# Reviewing substitutions in a minibinder against a Knr4/Smi1-like protein

The target was a Knr4/Smi1-like domain-containing protein from Actinomycetes, and the sequence used may represent just one domain of it.

Target sequence: MYMSFMDDLANPLIEQGLVDPRAVQGCSDAEITALMQAQGVTSVPHAYYEFLRFGGRNPYWLTHSGEWDYDWLIEAKDLAREIVEDDNRDFADFEGSFVFQTHQGYMFYYFRPADLMSRDPHFWIYKETRQPEDSGMVFTEWLRELADSLPTAIAVRKRLGIE

The starting design, an 84-residue minibinder: METIQLKRLKRYKKNVFKGKISADKLLDEIINNIDADEEKIEEIVREFIKKYIKNKEKQEHFFENLLNVIFAFIKSEKEEKEKQ

Predicted structure:
């Protein structure tokens, strides 16, 4: 019996009642192609592609932190350009990258051009006023951390009345 | 000249509202109410979010995140005035 990484990640969350399975919405192949075209790349890492297909269209079932839904990511590289240029840096180093999450207008996560053909590469982090840095994690490790943190994140939001 | 927090707010609101012209008025409303209590600021932000963002889940997400960016801006502006 074979189960994908995404099934292994999501099924326990659904069984525990932490994730509504109706909220897990994947992108089509055509949508992912459009996203790659919008960001000027011809590939994304295999693990990220599988995430998009499984439940990456509107990924707020996994975390409310950061902006990384399909509609946002169509324009996320423009935001990344603004962050880098307002930081007085040349965006040329990032033109071939794929931006997969931003946060509150000051930071973004990305895959470098050299990493777009990898199956599950480390992702990189840009924060305003800071040098770009290797996250130290492959993409699937980060997804596992999000899943592992979800019970605590839900409890905190309930305590603060945020839902 | 512009502070880091003002630049950040301008970038974020532009991307949250997809560059819609009437959403540019949010900054003016925040500045005009910079001394108001937090409840008034929350009311202003919620009205802009509801007007320009139709998906309910995204309304909630962007309300939380935009409000945080706005309060960081307000704090920064008040600190600059106190230094003068």
């Amino acid at each position: 019996m074979y189960m994908s990484f995404m099934d292994d990640l999501a099924n326990p969350l659904i069984e525990q009642g932490l994730v509504d399975p109706r909220a897990v919405q994947g992108c089509s192949d055509a949508e992912i192609t459009a996203l790659m075209q919008a960001q000027g790349v011809t590939s994304v890492p295999h693990a990220y592609y599988e995430f998009l297909r499984f439940g990456g269209r509107n990924p707020y079932w996994l975390t409310h932190s950061g902006e990384w839904d399909y509609d946002w990511l169509i324009e996320a590289k423009d935001l990344a350009r603004e962050i880098v240029e307002d930081d007085n840096r040349d965006f040329a180093d990032f033109e071939g990258s794929f931006v997969f999450q931003t946060h509150q207008g000051y930071m973004f996560y990305y895959f470098r051009p050299a990493d777009l053909m990898s199956r599950d590469p480390h992702f990189w982090i840009y924060k305003e006023t800071r040098q770009p840095e290797d996250s130290g994690m492959v993409f699937t490790e980060w997804l596992r951390e999000l899943a592992d943190s979800l019970p605590t994140a839900i409890a905190v939001r309930k305590r603060l009345g945020i839902e | 000249m512009e502070t880091i927090q003002l630049k950040r707010l301008k970038r974020y609101k532009k991307n949250v509202f997809k560059g819609k012209i009437s959403a540019d008025k949010l900054l003016d409303e925040i500045i005009n109410n910079i001394d108001a209590d937090e409840e008034k600021i929350e009311e202003i932000v919620r009205e802009f979010i509801k007007k320009y963002i139709k998906n309910k889940e995204k309304q909630e997400h962007f309300f939380e995140n935009l409000l945080n960016v706005i309060f960081a801006f307000i704090k920064s502006e008040k600190e600059e005035k106190e230094k003068q």

The site on the target comprised an acidic helical stretch from Asp71 to Asp86, which included Trp72, and neighbouring loops carrying Tyr60, Glu67, Gln104, Gly105 and Glu128. The binder faced it with helices 1 and 4.

All structures and effects on binding described here came from computation, and none was measured. Each step made substitutions in the reference, meaning the best design up to that point, and was compared with it.

## Step 1: Glu60Asp

Glu60Asp, in binder helix 4, was predicted to leave binding essentially unchanged. The glutamate had formed a salt bridge with target Arg157, whereas the shorter aspartate made no lasting contact. That peripheral bridge apparently contributed little. The starting design remained the reference.

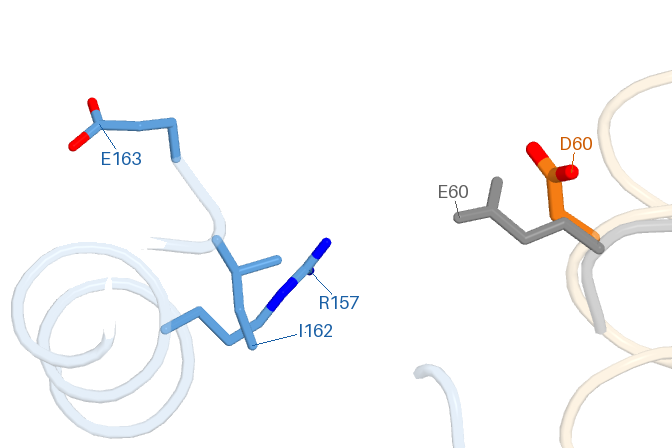
Binder Glu60Asp near target Arg157, with the old side chain in gray, the new one in orange and target residues in blue. Dashes in these pictures mark polar contacts in a single prediction; the text counts only contacts that most of the models share.

## Step 2: His61Tyr and Asn65Tyr

Together, His61Tyr and Asn65Tyr in helix 4 were predicted to diminish binding sharply. Binder His61 had rested against target Tyr60 and hydrogen-bonded to the backbone of His64 and Gly66, while binder Asn65 had hydrogen-bonded to target Gln104. The variant could not be placed reliably on the target. Two bulky rings may have crowded these loops, but their effects could not be separated, and neither was kept.

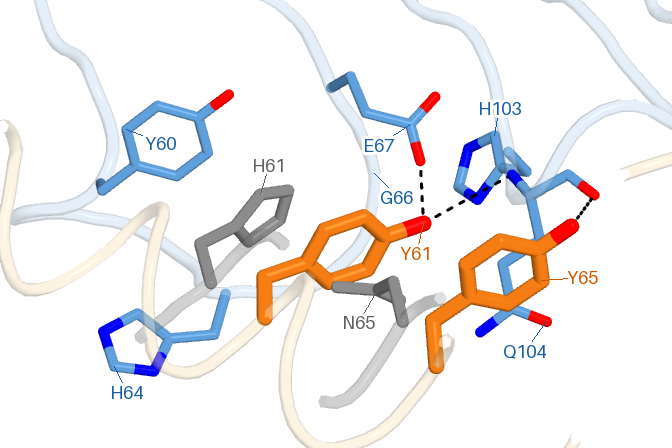
Binder His61Tyr and Asn65Tyr beside target Tyr60, His64, Gly66 and Gln104.

## Step 3: Lys58Ala and Glu64Phe

With Lys58Ala and Glu64Phe, both in helix 4, predicted affinity fell steeply. Alanine gave up the salt bridges from binder Lys58 to target Asp69 and Asp71. Binder Glu64 had only grazed target Arg157, and the phenylalanine lay against target Ile162. Across the interface, binder Arg8 lost its hydrogen bonds to target Gln104 and paired with Glu128. The new hydrophobic contact evidently did not make up for the losses, and the pair was dropped.

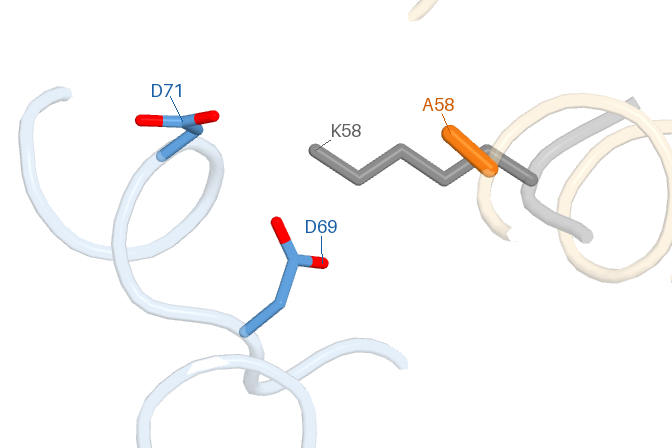
Binder Lys58Ala with target Asp69 and Asp71.

## Step 4: His61Phe

His61Phe, in helix 4, was predicted to boost binding. The phenylalanine could not make the histidine's hydrogen bonds to the target backbone, but it stayed against target Tyr60 and also lay against His64 and Glu67. A nonpolar ring covering this surface seemed to be worth more than those bonds. Step 2 had shown no such gain with tyrosine, though there the extra hydroxyl and the accompanying Asn65Tyr were both possible causes. This variant became the reference.

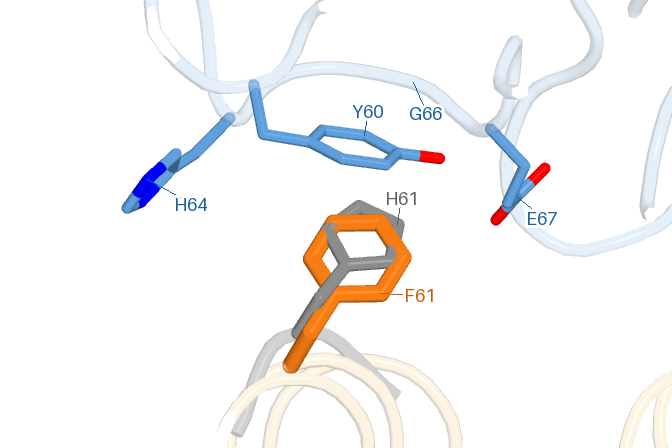
Binder His61Phe among target Tyr60, His64, Gly66 and Glu67.

## Step 5: Glu64Ile and Val69Ala

The variant carrying Glu64Ile and Val69Ala in helix 4 was predicted to bind much more weakly. Isoleucine made fuller contact with target Ile162 than the glutamate had, but alanine no longer reached target Gln104, which binder Val69 had leaned on. Binder Arg8 again traded its hydrogen bonds with Gln104 for a salt bridge to target Glu128. Val69 may have helped hold Gln104 in place, although it was never changed alone. The reference stood.

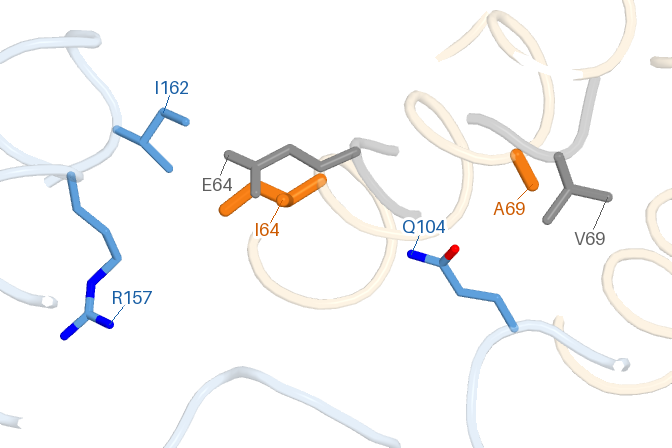
Binder Glu64Ile and Val69Ala with target Gln104, Arg157 and Ile162.

## Step 6: Arg8Lys and Val16Ile

In helix 1, Arg8Lys with Val16Ile brought a large fall in predicted affinity. Binder Arg8 had hydrogen-bonded to both the side chain and backbone of target Gln104 while lying along Gly105 and Tyr106, and binder Val16 had touched target Trp72. No dependable binding position emerged for the variant. Lysine keeps the charge but lacks arginine's flat, branched set of hydrogen-bond donors, which may have mattered, as may the extra bulk beside Trp72. Both substitutions were discarded.

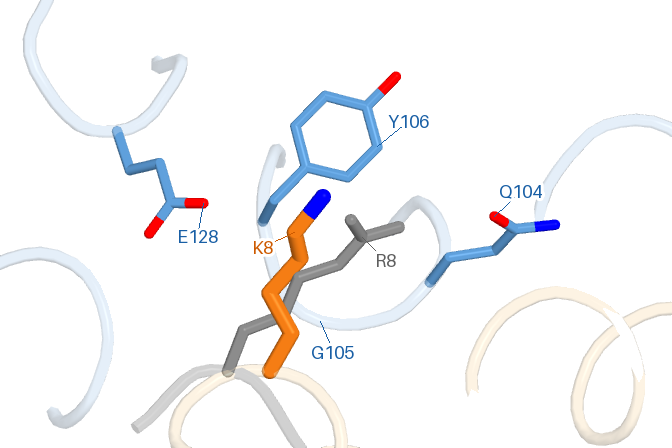
Binder Arg8Lys near target Gln104, Gly105, Tyr106 and Glu128.

## Step 7: Arg11Tyr

Arg11Tyr, in helix 1, was predicted to diminish binding greatly. Binder Arg11 had run along target Leu79, Glu82 and Ile83, formed salt bridges with Asp86 and Glu128, and hydrogen-bonded to the Gly105 backbone. With tyrosine, the binder's placement became uncertain. A rigid, neutral ring presumably could not replace a long, charged side chain linking the target's helix to its loops. Arginine was retained.

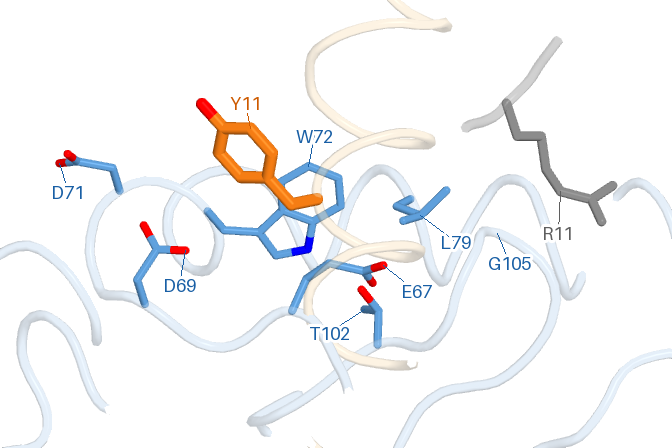
Binder Arg11Tyr, with the variant laid onto the earlier design's pose, near target Trp72, Leu79 and Gly105.

## Step 8: Arg11Phe and Asn65Tyr

Predicted affinity dropped heavily when Arg11Phe in helix 1 was combined with Asn65Tyr in helix 4. The model gave no trustworthy arrangement of the complex. Phenylalanine could supply none of the polar bonds of binder Arg11, and the tyrosine displaced the amide that had bonded to target Gln104. Given step 7, losing the arginine might have been enough, so little was learned about binder position 65. Neither substitution was adopted.

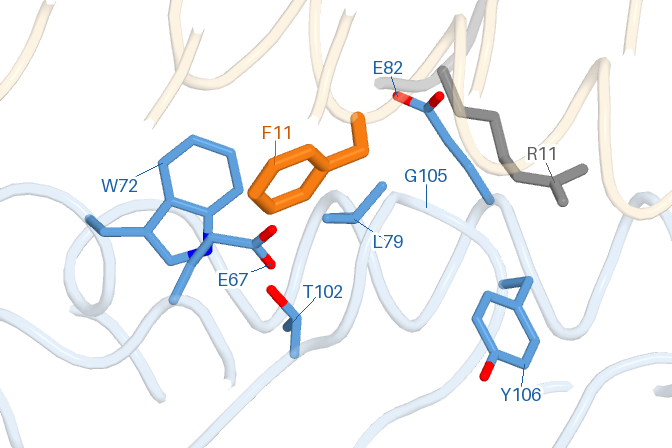
Binder Arg11Phe, with the variant superposed on the earlier design's pose, near target Trp72, Leu79, Glu82 and Gly105.

## Step 9: Arg8Leu and Arg11Ile

Arg8Leu and Arg11Ile, about a turn apart in helix 1, were together predicted to make the design bind far more weakly. Its position on the target was again unresolved. Aliphatic side chains can mimic the nonpolar stem of arginine, but cannot bond to target Gln104 and Gly105 or pair with Asp86 and Glu128. Hydrophobic contact alone seemed insufficient here, and both arginines stayed.

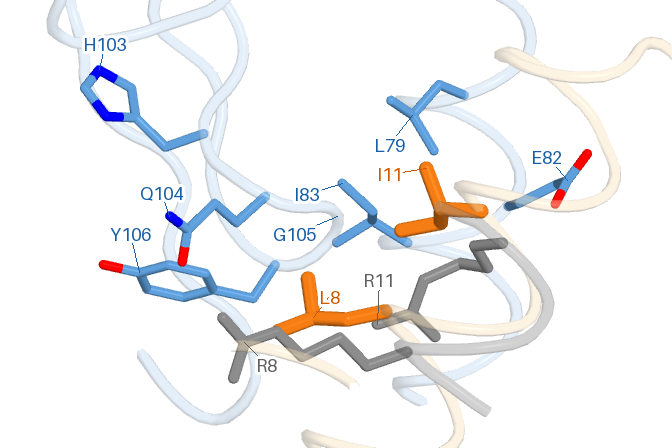
Binder Arg8Leu and Arg11Ile, with the variant laid onto the earlier design's pose, near target Leu79, Ile83, Gln104 and Tyr106.

## Step 10: Arg8Tyr

On its own, Arg8Tyr in helix 1 was predicted to diminish binding severely. No convincing complex was obtained. Although tyrosine might in principle stack on target Tyr106, its hydroxyl probably could not reproduce the arginine's bonds to the side chain and backbone of target Gln104. This step showed the sensitivity of binder position 8 in isolation, and the reference was unchanged.

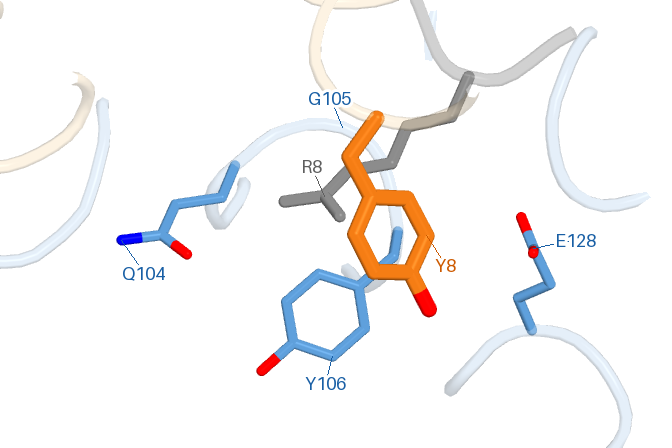
Binder Arg8Tyr beside target Gln104, Gly105, Tyr106 and Glu128.

## Step 11: Lys18Arg and Asn65Asp

Lys18Arg, in the loop after helix 1, and Asn65Asp, in helix 4, were jointly predicted to lower affinity by a wide margin. The binder could not be positioned with any certainty. Arginine preserved the charge with which binder Lys18 had paired with target Glu75. Aspartate, however, removed a hydrogen-bond donor beside target Gln104 and brought negative charge to an acidic surface. That made it the likelier cause, though this was not tested separately. The pair was set aside.

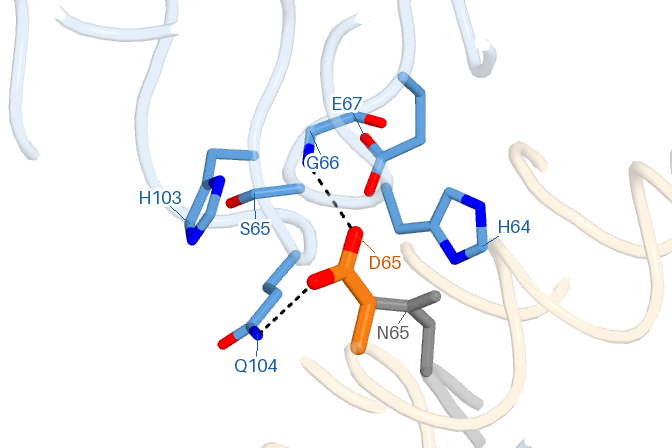
Binder Asn65Asp near target His64, Glu67, His103 and Gln104.

## Step 12: Lys7Arg

Lys7Arg, in helix 1, left predicted affinity about where it was. The lysine had simply rested on target Asp86. Arginine kept that contact, hydrogen-bonded to the Asp86 backbone and formed salt bridges with target Asp87 and Glu128. These added bonds brought no evident gain, perhaps because charge pairs at the rim of an interface compete with water. Lysine stayed in the reference.

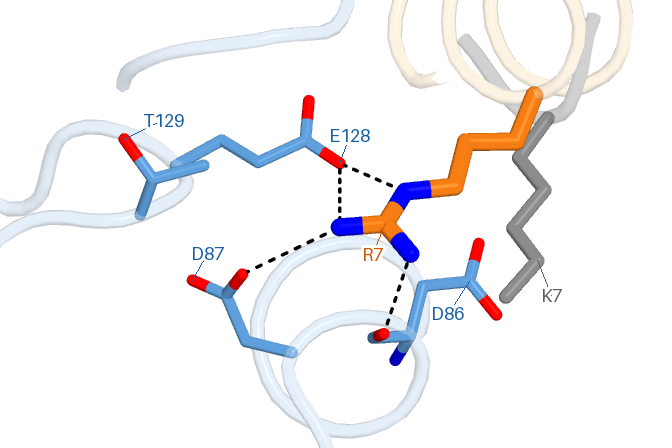
Binder Lys7Arg with target Asp86, Asp87, Glu128 and Thr129.

## Step 13: Lys14Gln

The Lys14Gln variant, altered in helix 1, was predicted to bind much more weakly. Binder Lys14 had formed a salt bridge with target Glu82, and neutral glutamine found no stable partner. Binder Lys7 also left target Asp86, and binder Arg8 moved from target Gln104 to Glu128, as in steps 3 and 5. The bridge may therefore have helped to seat the whole helix. The substitution was not kept.

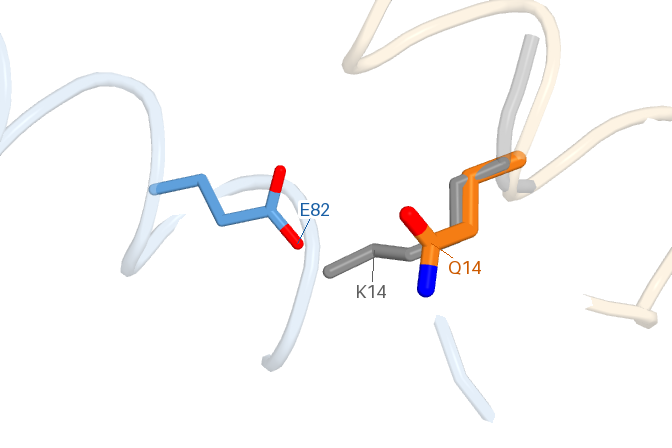
Binder Lys14Gln opposite target Glu82.

## Step 14: Ile4Arg and Asn15His

Predicted affinity rose with Ile4Arg and Asn15His, both in helix 1. Binder Ile4 had only brushed target Glu128 and Thr129, whereas arginine lay against both. Histidine kept the contacts of binder Asn15 with target Trp72 and Leu79, extended them to Glu75, Asp78 and Glu82, and hydrogen-bonded to both glutamates. Binder Arg11 sat less closely against target Asp86 but kept its salt bridge.

A polar ring plausibly suited this hydrophobic patch bordered by acids, and the added positive charge may have suited the Glu128 loop. The gain could not be assigned to either substitution, and both passed into the new reference.

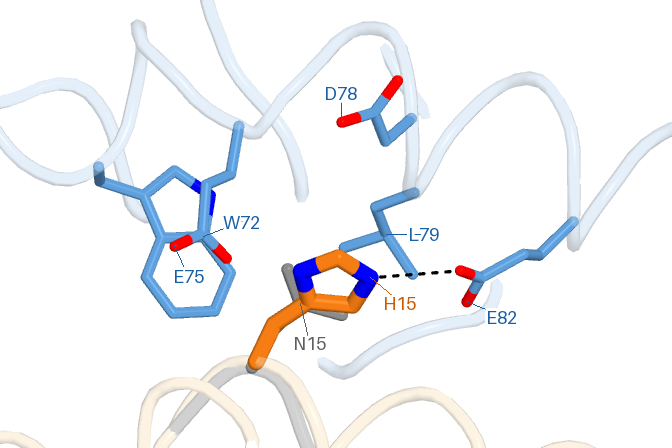
Binder Asn15His among target Trp72, Glu75, Asp78, Leu79 and Glu82.

## Step 15: Arg11Trp and Asn68His

Arg11Trp in helix 1, together with Asn68His in helix 4, was predicted to diminish binding strongly. The binder shifted on the target. Tryptophan lay against target Glu67, Trp72, Leu79, Gln104 and Gly105, but the salt bridges to Asp86 and Glu128 were gone, and binder Arg4 and Lys7 lost their former close contacts. Binder position 68 merely exchanged a faint contact with target Gln104 for one with Ile162. In line with the other replacements of Arg11, burying a large ring did not appear to compensate for losing the charge. The reference was retained.

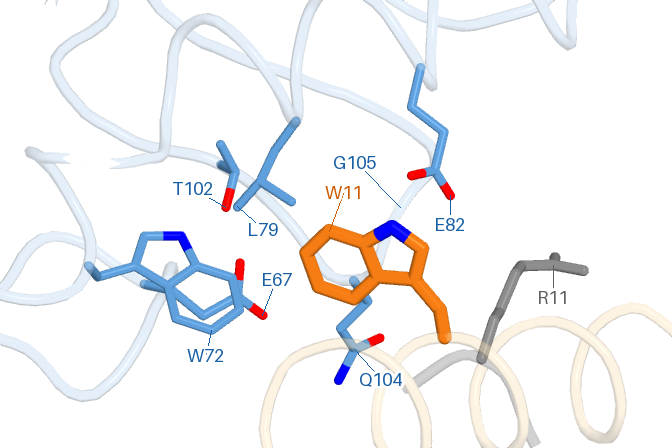
Binder Arg11Trp, with the old binder laid onto the new pose, near target Glu67, Trp72, Leu79 and Gln104.

## Step 16: Arg8His and Lys18Ser

With Arg8His in helix 1 and Lys18Ser in the following loop, the design was predicted to bind more weakly. Histidine stayed against target Tyr106 and hydrogen-bonded to Glu128, but lost the arginine's bonds to Gln104. Serine gave up the salt bridge to target Glu75 and hardly reached that residue. Either loss could have contributed. The fall was smaller than with other replacements of binder Arg8, although the reference had since changed. Neither substitution was carried forward.

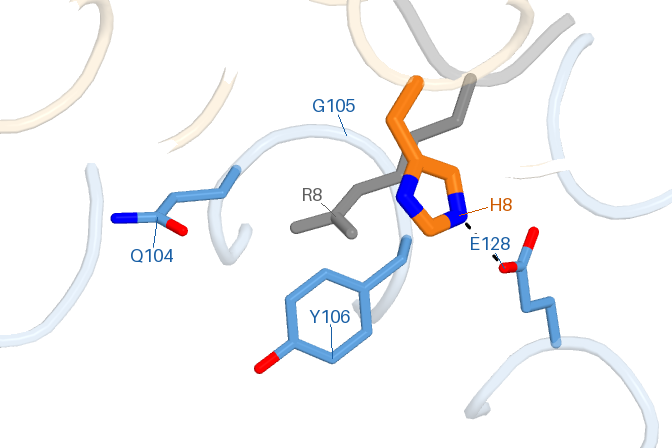
Binder Arg8His near target Gln104, Gly105, Tyr106 and Glu128.

## The final design

The best design overall came from step 14 and differed from the start by Ile4Arg, Asn15His and His61Phe. It was predicted to bind far more tightly than the starting design, with a confidently modelled interface.

Final sequence: METRQLKRLKRYKKHVFKGKISADKLLDEIINNIDADEEKIEEIVREFIKKYIKNKEKQEFFFENLLNVIFAFIKSEKEEKEKQ

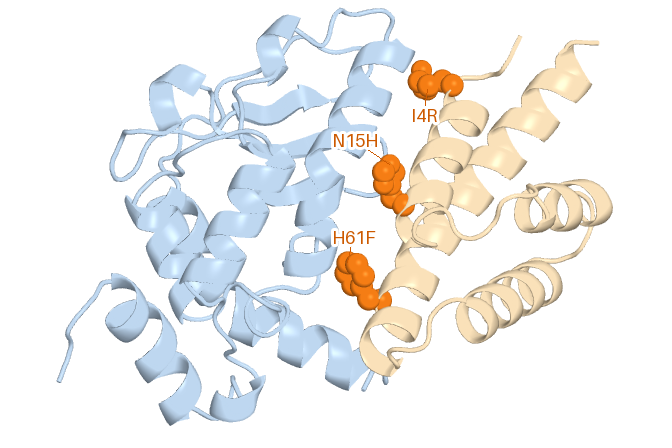
The whole final complex, with the target in pale blue, the binder in pale orange and the side chains that differ from the start as orange spheres.

## What the predictions favored at this site

The predictions favored a positively charged helix 1. Binder Arg8 bonded to target Gln104, Arg11 linked target Asp86, Glu128 and the Gly105 backbone, and Lys14 paired with target Glu82. A single substitution at any of the three was enough to lower predicted affinity sharply. Histidine at binder position 15 and arginine at position 4 were favored as a pair. Binder Tyr12, Val16 and Phe62 covered target Trp72, but their individual worth was not established.

In helix 4, the predictions favored phenylalanine at position 61, against target Tyr60 and Glu67. Binder Asn65 and Val69, beside target Gln104, seemed worth preserving, as did Lys58, opposite target Asp69 and Asp71. That evidence came only from paired substitutions, and it was mixed for binder Lys18 only in the size of the loss.

The changes to avoid were aromatic or aliphatic replacements of binder Arg8 and Arg11, removal of the charge at position 14 and, less certainly, bulk or negative charge at position 65. Hydrophobic residues at binder position 64 did not rescue the variants that carried them, and adding or removing rim salt bridges at positions 7 and 60 made little predicted difference.